# Mutating an antibody Fv against a BrnT family toxin

The target is a bacterial BrnT family toxin.

Target sequence (residues named without a prefix): MRAISSIKWTEENVQHIARHGIRPEEVEEVCFNEDNVPFIRSGRENLHYVFGRTYSGRFLFVVAKFARHGEARVITARDMNTWEKNYFKKRGK

Starting Fv (H: marks heavy-chain and L: light-chain residues, numbered sequentially along each chain): VH: EVQLVQSGAEVKKPGSSVKVSCKASGYTFTEYFMNWVRQAPGQGLEWMGEIIPYDDSTFYAQKFQGRVTITADKSTSTAYMELSSLRSEDTAVYYCARGREPFNPYLGFAYWGQGTTVTVSS VL: DIQMTQSPSSLSASVGDRVTITCRISENIDEDLAWYQQKPGKAPKLLIYAADYLEDGVPSRFSGSGSGTDFTLTISSLQPEDFATYYCQHTYSLGPTFGQGTKLEIK

Every structure here was computed, and every verdict on binding is a prediction rather than a measurement.

## 1. H:Y106->V and H:L107->I

The first mutant changed two neighbors in CDR-H3. H:Y106 had packed against the target's R41 and Y49 and hydrogen-bonded to the S42 backbone, while H:L107 rested on W83. The pair underperformed the starting design in silico and was dropped. No reliable binding pose emerged. Valine probably could not cover the surface that the ring had, although either mutation could have been responsible.

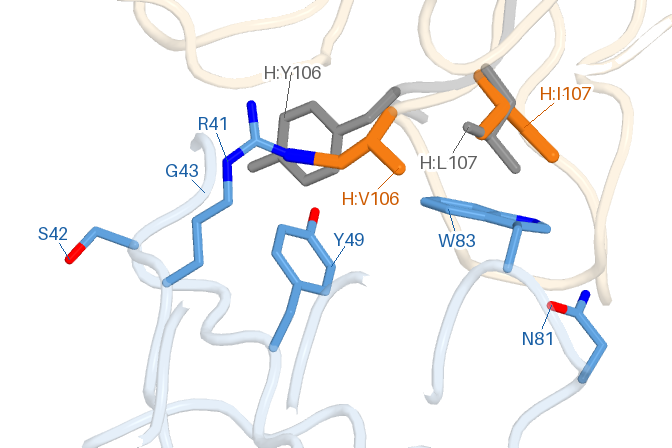
H:Y106->V and H:L107->I near the target's R41, Y49 and W83, with old side chains in gray, new ones in orange and target residues in blue. The close-ups each come from a single predicted structure, whose polar contacts are dashed; the text goes by what most predictions agree on, which may be fewer bonds.

## 2. H:Y106->R

Here only the tyrosine lying against R41 and Y49 was replaced. Arginine was expected to hurt, and the starting design remained the current lead. The mutant could not be placed on the target with confidence. Trading an aromatic ring for a positive charge beside R41 plausibly cost packing and added repulsion.

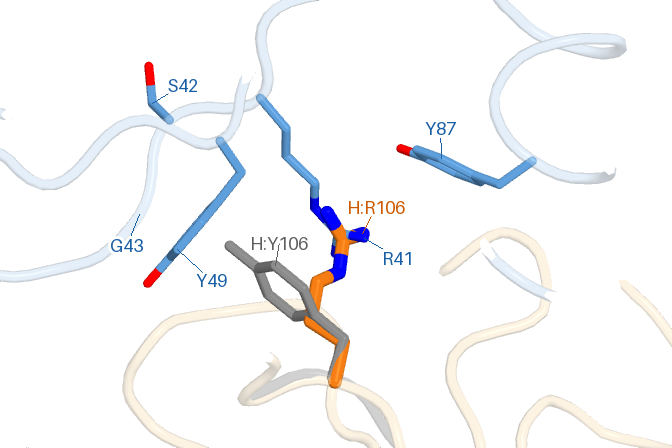
H:Y106->R laid onto the earlier design's pose, near the target's R41, S42 and Y49.

## 3. H:E31->T

In CDR-H1, H:E31 only grazed the target's helical residues H16 and H20. Threonine was predicted to be harmless but no better, so it was not kept. It made no consistent target contact, while L:Y49 picked up packing on W83. The glutamate had apparently contributed little.

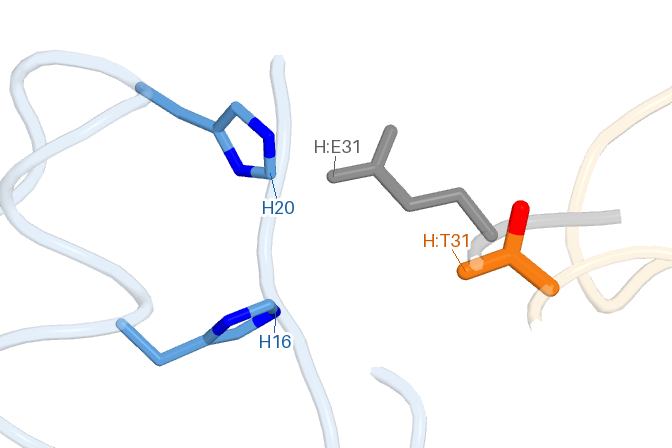
H:E31->T beside the target's H16 and H20.

## 4. H:F59->W

H:F59, in CDR-H2, packed against R44 and the adjoining loop residue E45. Enlarging its ring made essentially no difference in silico, and the current lead stood. Tryptophan kept the R44 contact but not the one with E45. Either flat ring seemed able to lie against the arginine.

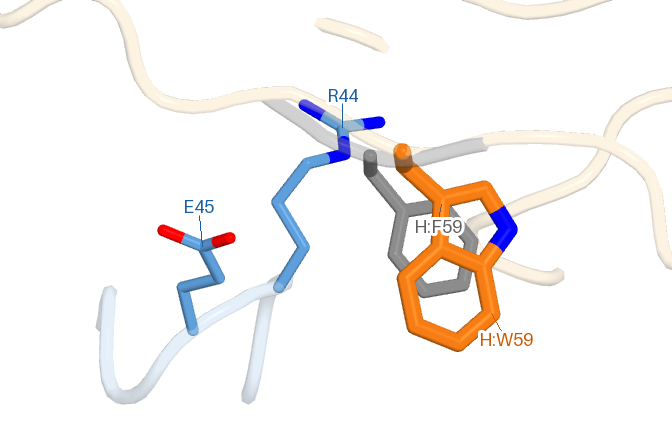
H:F59->W with the target's R44 and E45.

## 5. H:E31->D and H:P102->I

This mutant shortened the acid that brushed H16 and H20 and replaced a CDR-H3 proline that packed on R78 and hydrogen-bonded to it through the backbone. Together the mutations were expected to help greatly, and the mutant became the current lead.

Both new residues kept their predecessors' contacts, and H:I52 gained packing on L47. Isoleucine may have fitted better along the hydrocarbon part of R78, or aspartate may have placed its charge better. The contacts hardly explained so large a gain, and neither mutation could be credited alone.

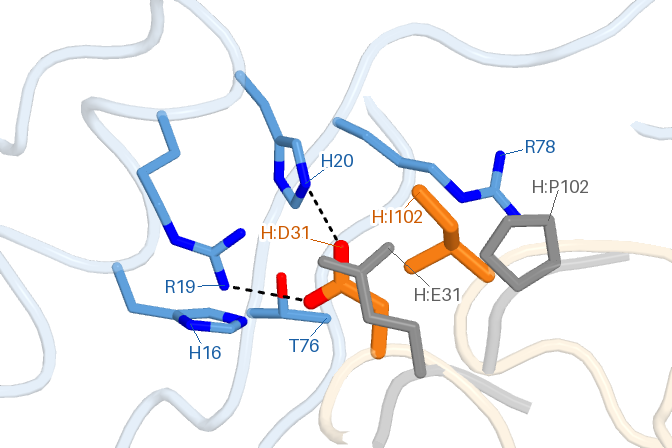
H:P102->I and H:E31->D with the target's H16, R19, H20, T76 and R78.

## 6. H:N104->S

In the current lead, H:N104 of CDR-H3 packed on F61 and hydrogen-bonded to E84. Serine was predicted to be very harmful and was rejected. It made only glancing contact with R78 and E84. H:Y106 gained packing on W83, but H:F33 lost L47 and L:S93 lost a backbone hydrogen bond to R44. Serine was probably too short to do the amide's work, letting the wider interface shift.

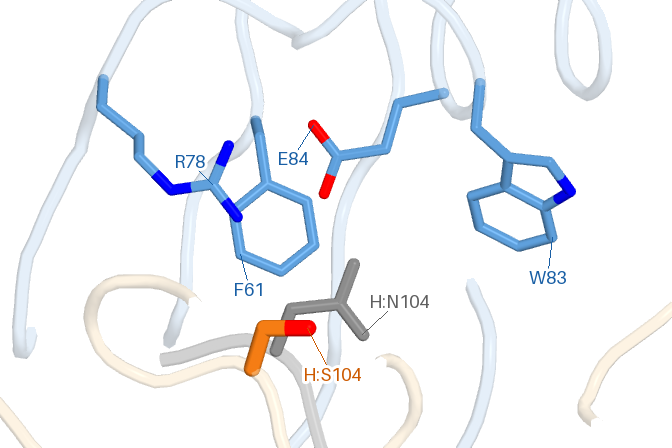
H:N104->S among the target's F61, R78, W83 and E84.

## 7. H:D31->S

The recently introduced aspartate lay just within reach of H16 and H20. With serine in its place, the design underperformed the current lead by a wide margin in silico, so aspartate stayed. Serine found no stable partner, and both H:F33 and H:I52 came away from L47.

The acid may have been attracted to nearby R19. Yet swapping glutamate for uncharged threonine had cost nothing in the starting design, so any benefit seemed specific to aspartate or to this background.

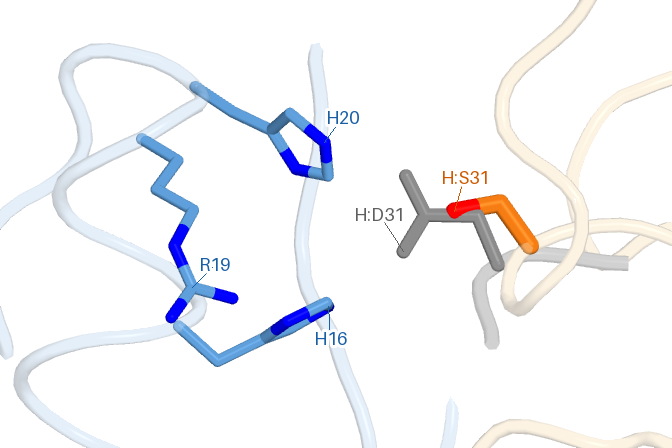
H:D31->S near the target's H16, R19 and H20.

## 8. H:T58->N and L:P96->E

Both original residues were marginal to the interface: H:T58 in CDR-H2 skimmed E45, and L:P96 in CDR-L3 skimmed R44. The combination was expected to hurt and was discarded. Asparagine still only skimmed E45, glutamate formed no lasting target contact, and H:F59 lost its packing on E45. Removing the proline may have loosened CDR-L3 without earning a salt bridge to R44, but the two effects were not separated.

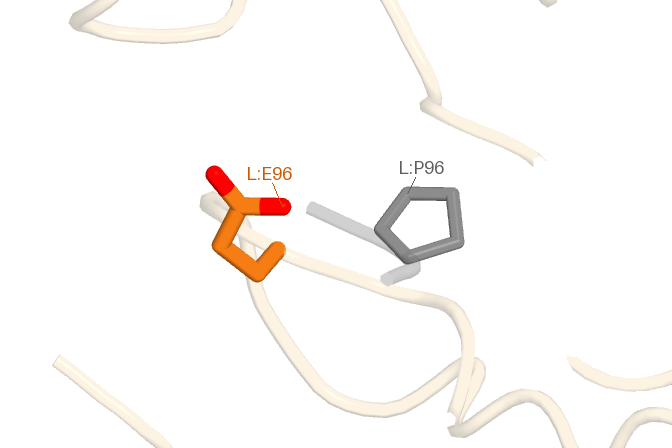
L:P96->E with the old binder laid onto the new pose, where no target residue is close enough to be drawn.

## 9. H:P105->R

H:P105, in the middle of CDR-H3, sat against Y49 on one of the target's strands. Arginine there was predicted to do severe harm, leaving the current lead in place. It did hydrogen-bond to Y49, and L:L94 gained packing on R44. However, H:F33 and H:I52 lost L47, and H:N104 lost F61. A long side chain replacing the compact, rigid proline probably disturbed how the loop was seated.

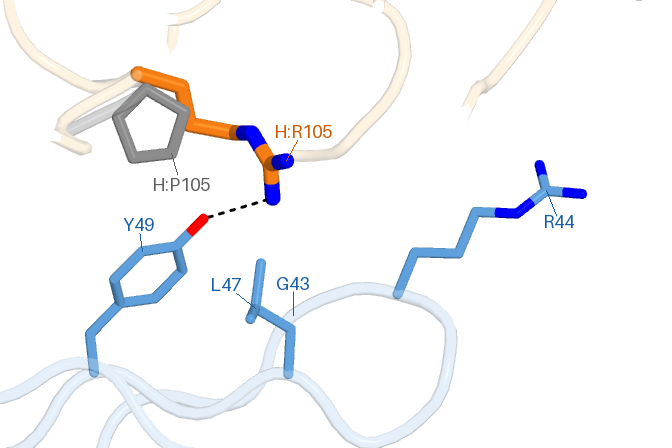
H:P105->R with the target's R44, L47 and Y49.

## 10. H:E101->R

This mutation reversed the charge of a CDR-H3 glutamate that hydrogen-bonded to the target's loop residue N81. The mutant badly underperformed in silico and was set aside. Its position on the target was too uncertain to assign contacts. Arginine may have forfeited the hydrogen bond and been repelled by nearby R78.

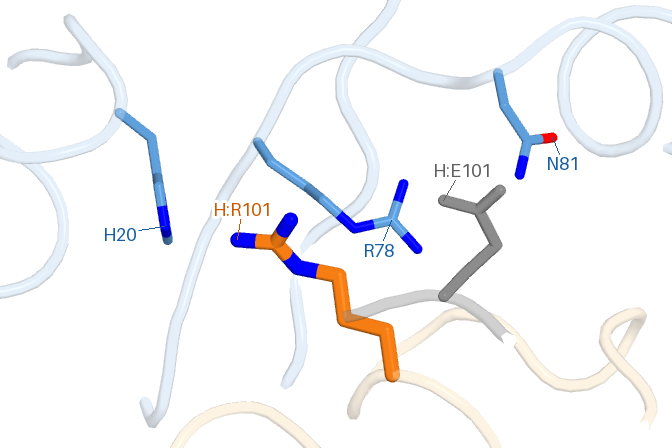
H:E101->R laid onto the earlier design's pose, near the target's H20, R78 and N81.

## 11. H:N104->T

The asparagine linking F61 and E84 was next exchanged for threonine. Like serine, this was expected to hurt severely, and asparagine was retained. This time no dependable pose was obtained. The two results suggested that a short hydroxyl side chain could not reproduce the amide's reach and hydrogen-bonding geometry.

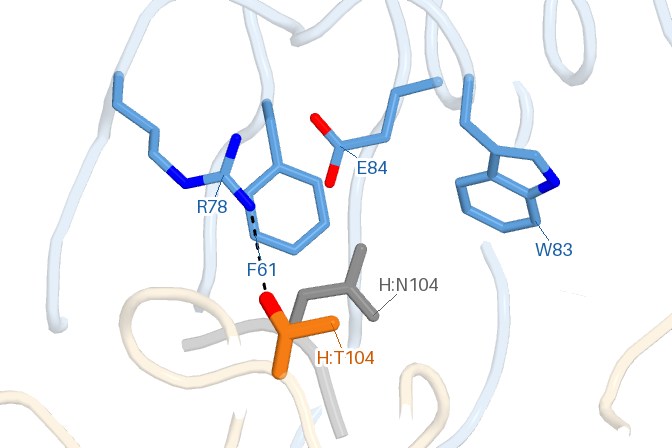
H:N104->T near the target's F61, R78 and E84.

## 12. H:F59->L

Leucine replaced the CDR-H2 ring that rested on R44 and E45. The change was predicted to be harmful and was not adopted. Leucine still packed on R44, now joined by L:L94, but the H:F33 contact with L47 disappeared, as did hydrogen bonds from H:S57 to K65 and from the L:S93 backbone to R44. Tryptophan had also given up E45, without penalty, so the missing aromatic ring was the likelier cause.

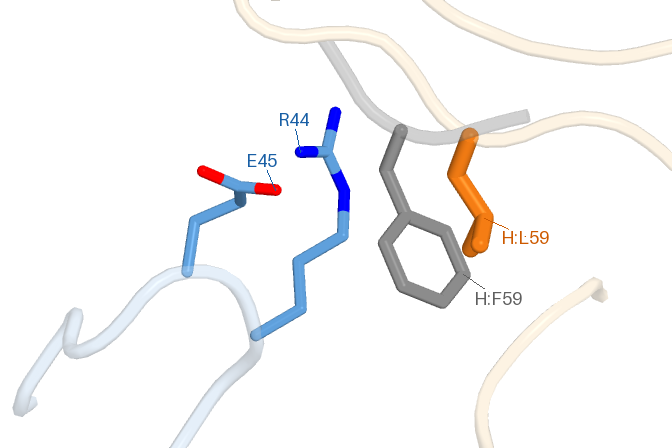
H:F59->L beside the target's R44 and E45.

## 13. H:T30->H and L:A50->F

H:T30 in CDR-H1 had no regular target contact, whereas L:A50 in CDR-L2 packed against W83. This mutant underperformed heavily in silico, and neither mutation was carried forward. The prediction gave no trustworthy arrangement of the complex. Phenylalanine may have been too large for the space beside W83, though the histidine could not be ruled out.

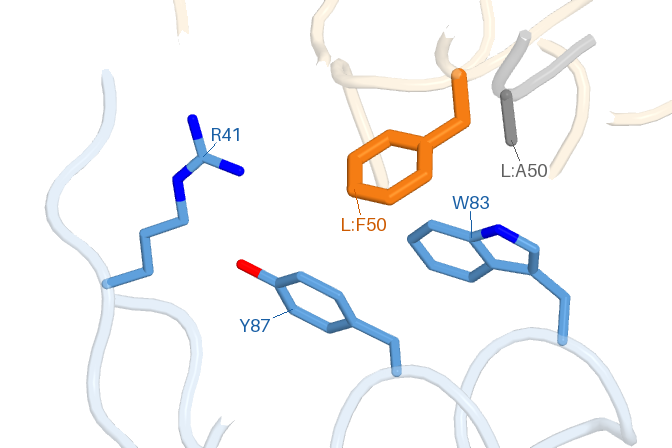
L:A50->F near the target's R41, W83 and Y87.

## 14. L:Y53->F

Also in CDR-L2, L:Y53 packed on W83 and hydrogen-bonded to N86 in the same target helix. Removing its hydroxyl was predicted to be highly harmful, so tyrosine stayed. The ring remained on W83, but the N86 bond was gone. Farther away, H:I52 lost L47, H:F59 lost E45 and H:Y106 lost a hydrogen bond to R41. The hydroxyl probably helped hold the whole Fv in register.

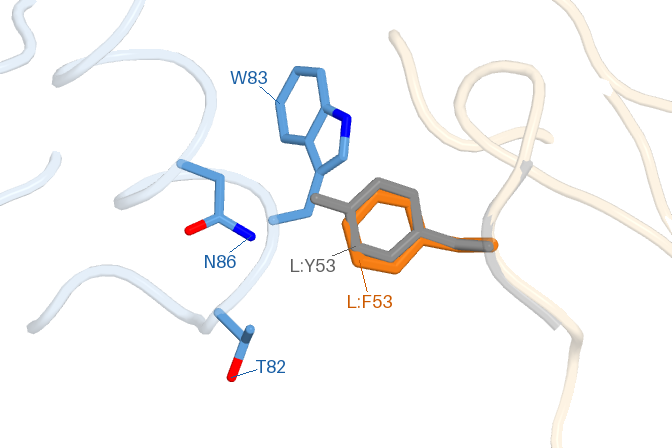
L:Y53->F with the target's T82, W83 and N86.

## 15. L:D32->K

L:D32 in CDR-L1 formed a salt bridge with R41. Lysine was expected to hurt a great deal, and the current lead was unchanged. No convincing pose was found. The simplest reading was that the mutation had turned an attractive charge pair into a repulsive one.

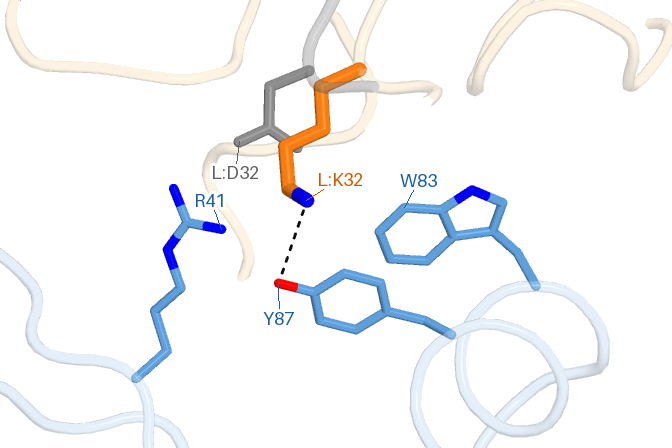
L:D32->K near the target's R41, W83 and Y87.

## 16. H:F103->M

H:F103 in CDR-H3 covered V63, I75 and T76, a largely nonpolar patch on the target's strands. Methionine outperformed it in silico, and this mutant took over as the current lead. The new side chain kept V63 and T76 but let go of I75, while H:Y54 gained packing on E12. A flexible hydrophobic side chain may have fitted the patch more comfortably than a rigid ring.

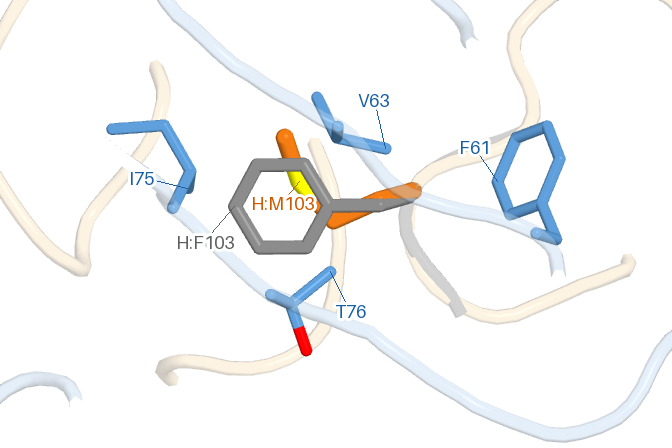
H:F103->M against the target's F61, V63, I75 and T76.

## 17. H:P105->Y

The proline resting on Y49 was replaced again, now with an aromatic residue. Tyrosine was predicted to be strongly harmful and was not kept. The mutant lacked a well-defined binding pose. Together with the arginine result, this suggested that the site had little room, that the loop needed proline's rigidity, or both.

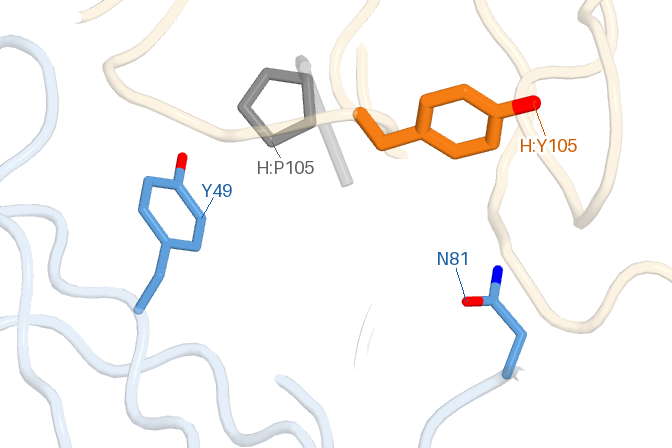
H:P105->Y near the target's Y49 and N81.

## 18. H:Y106->F

In the current lead, H:Y106 packed on R41 and Y49 and hydrogen-bonded to R41. Deleting its hydroxyl was expected to help, and the mutation was kept. Phenylalanine retained both packing contacts and also reached W83. H:S57 gained backbone and side-chain hydrogen bonds with R44, and L:L94 packed on that arginine, though H:I52 lost L47.

Given the earlier valine-containing and arginine mutants, the ring appeared to be what this position needed. Without the hydroxyl, it may have been freer to settle toward W83.

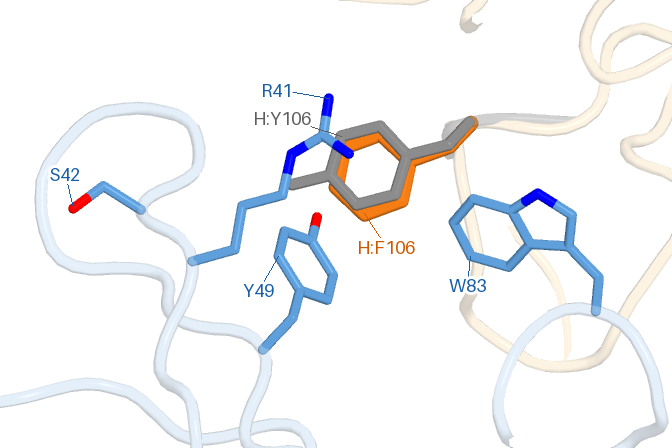
H:Y106->F among the target's R41, S42, Y49 and W83.

## The resulting design

The best design overall was mutant 18, carrying H:E31->D, H:P102->I, H:F103->M and H:Y106->F with an unchanged light chain. It far outperformed the starting design in silico. In its confidently predicted interface, H:D31 formed a salt bridge with R19.

Final Fv: VH: EVQLVQSGAEVKKPGSSVKVSCKASGYTFTDYFMNWVRQAPGQGLEWMGEIIPYDDSTFYAQKFQGRVTITADKSTSTAYMELSSLRSEDTAVYYCARGREIMNPFLGFAYWGQGTTVTVSS VL: DIQMTQSPSSLSASVGDRVTITCRISENIDEDLAWYQQKPGKAPKLLIYAADYLEDGVPSRFSGSGSGTDFTLTISSLQPEDFATYYCQHTYSLGPTFGQGTKLEIK

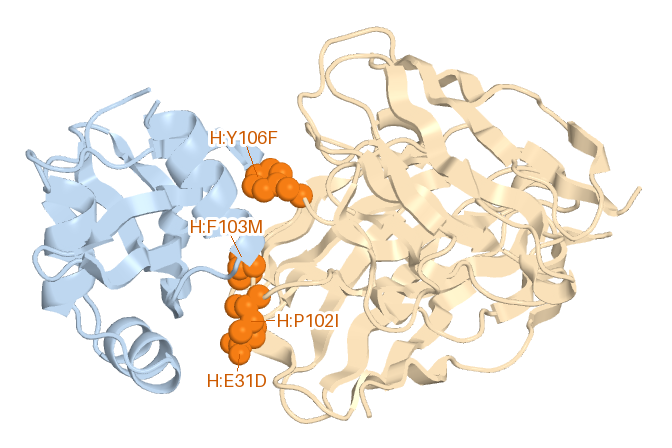
The final complex, with the target in pale blue, the binder in pale orange and side chains that differ from the start as orange spheres.

## What this target wants from a binder

The predictions favored a closely fitted, mostly nonpolar CDR-H3 across the target's strands. That meant flexible methionine at H:103 on V63 and T76, proline at H:105 on Y49, and phenylalanine at H:106 among R41, Y49 and W83. Isoleucine at H:102 lay along R78, though its benefit was seen only together with H:D31.

The modelled interface also paired the target's positive charges with acids: R41 with L:D32, R44 with H:E50, K65 with H:D55, K90 with L:E31 and R19 with H:D31. Of these, only L:32 and H:31 were varied. R44 was also best served by an aromatic ring at H:59, and W83 was flanked by H:L107, L:A50 and L:Y53. Two polar groups appeared especially valuable: the H:N104 amide facing E84 and the L:Y53 hydroxyl facing N86.

The predictions argued against positive charges at H:101, H:106 and L:32, bulky residues at H:105 and possibly L:50, serine at H:31, and short hydroxyl side chains at H:104. Contact losses at L47 accompanied several setbacks but also one improvement, so no single contact was a safe guide. Even the same tyrosine-to-phenylalanine swap was predicted to hurt at L:53 and help at H:106, so the predictions favored choosing each side chain for the particular target surface it faced.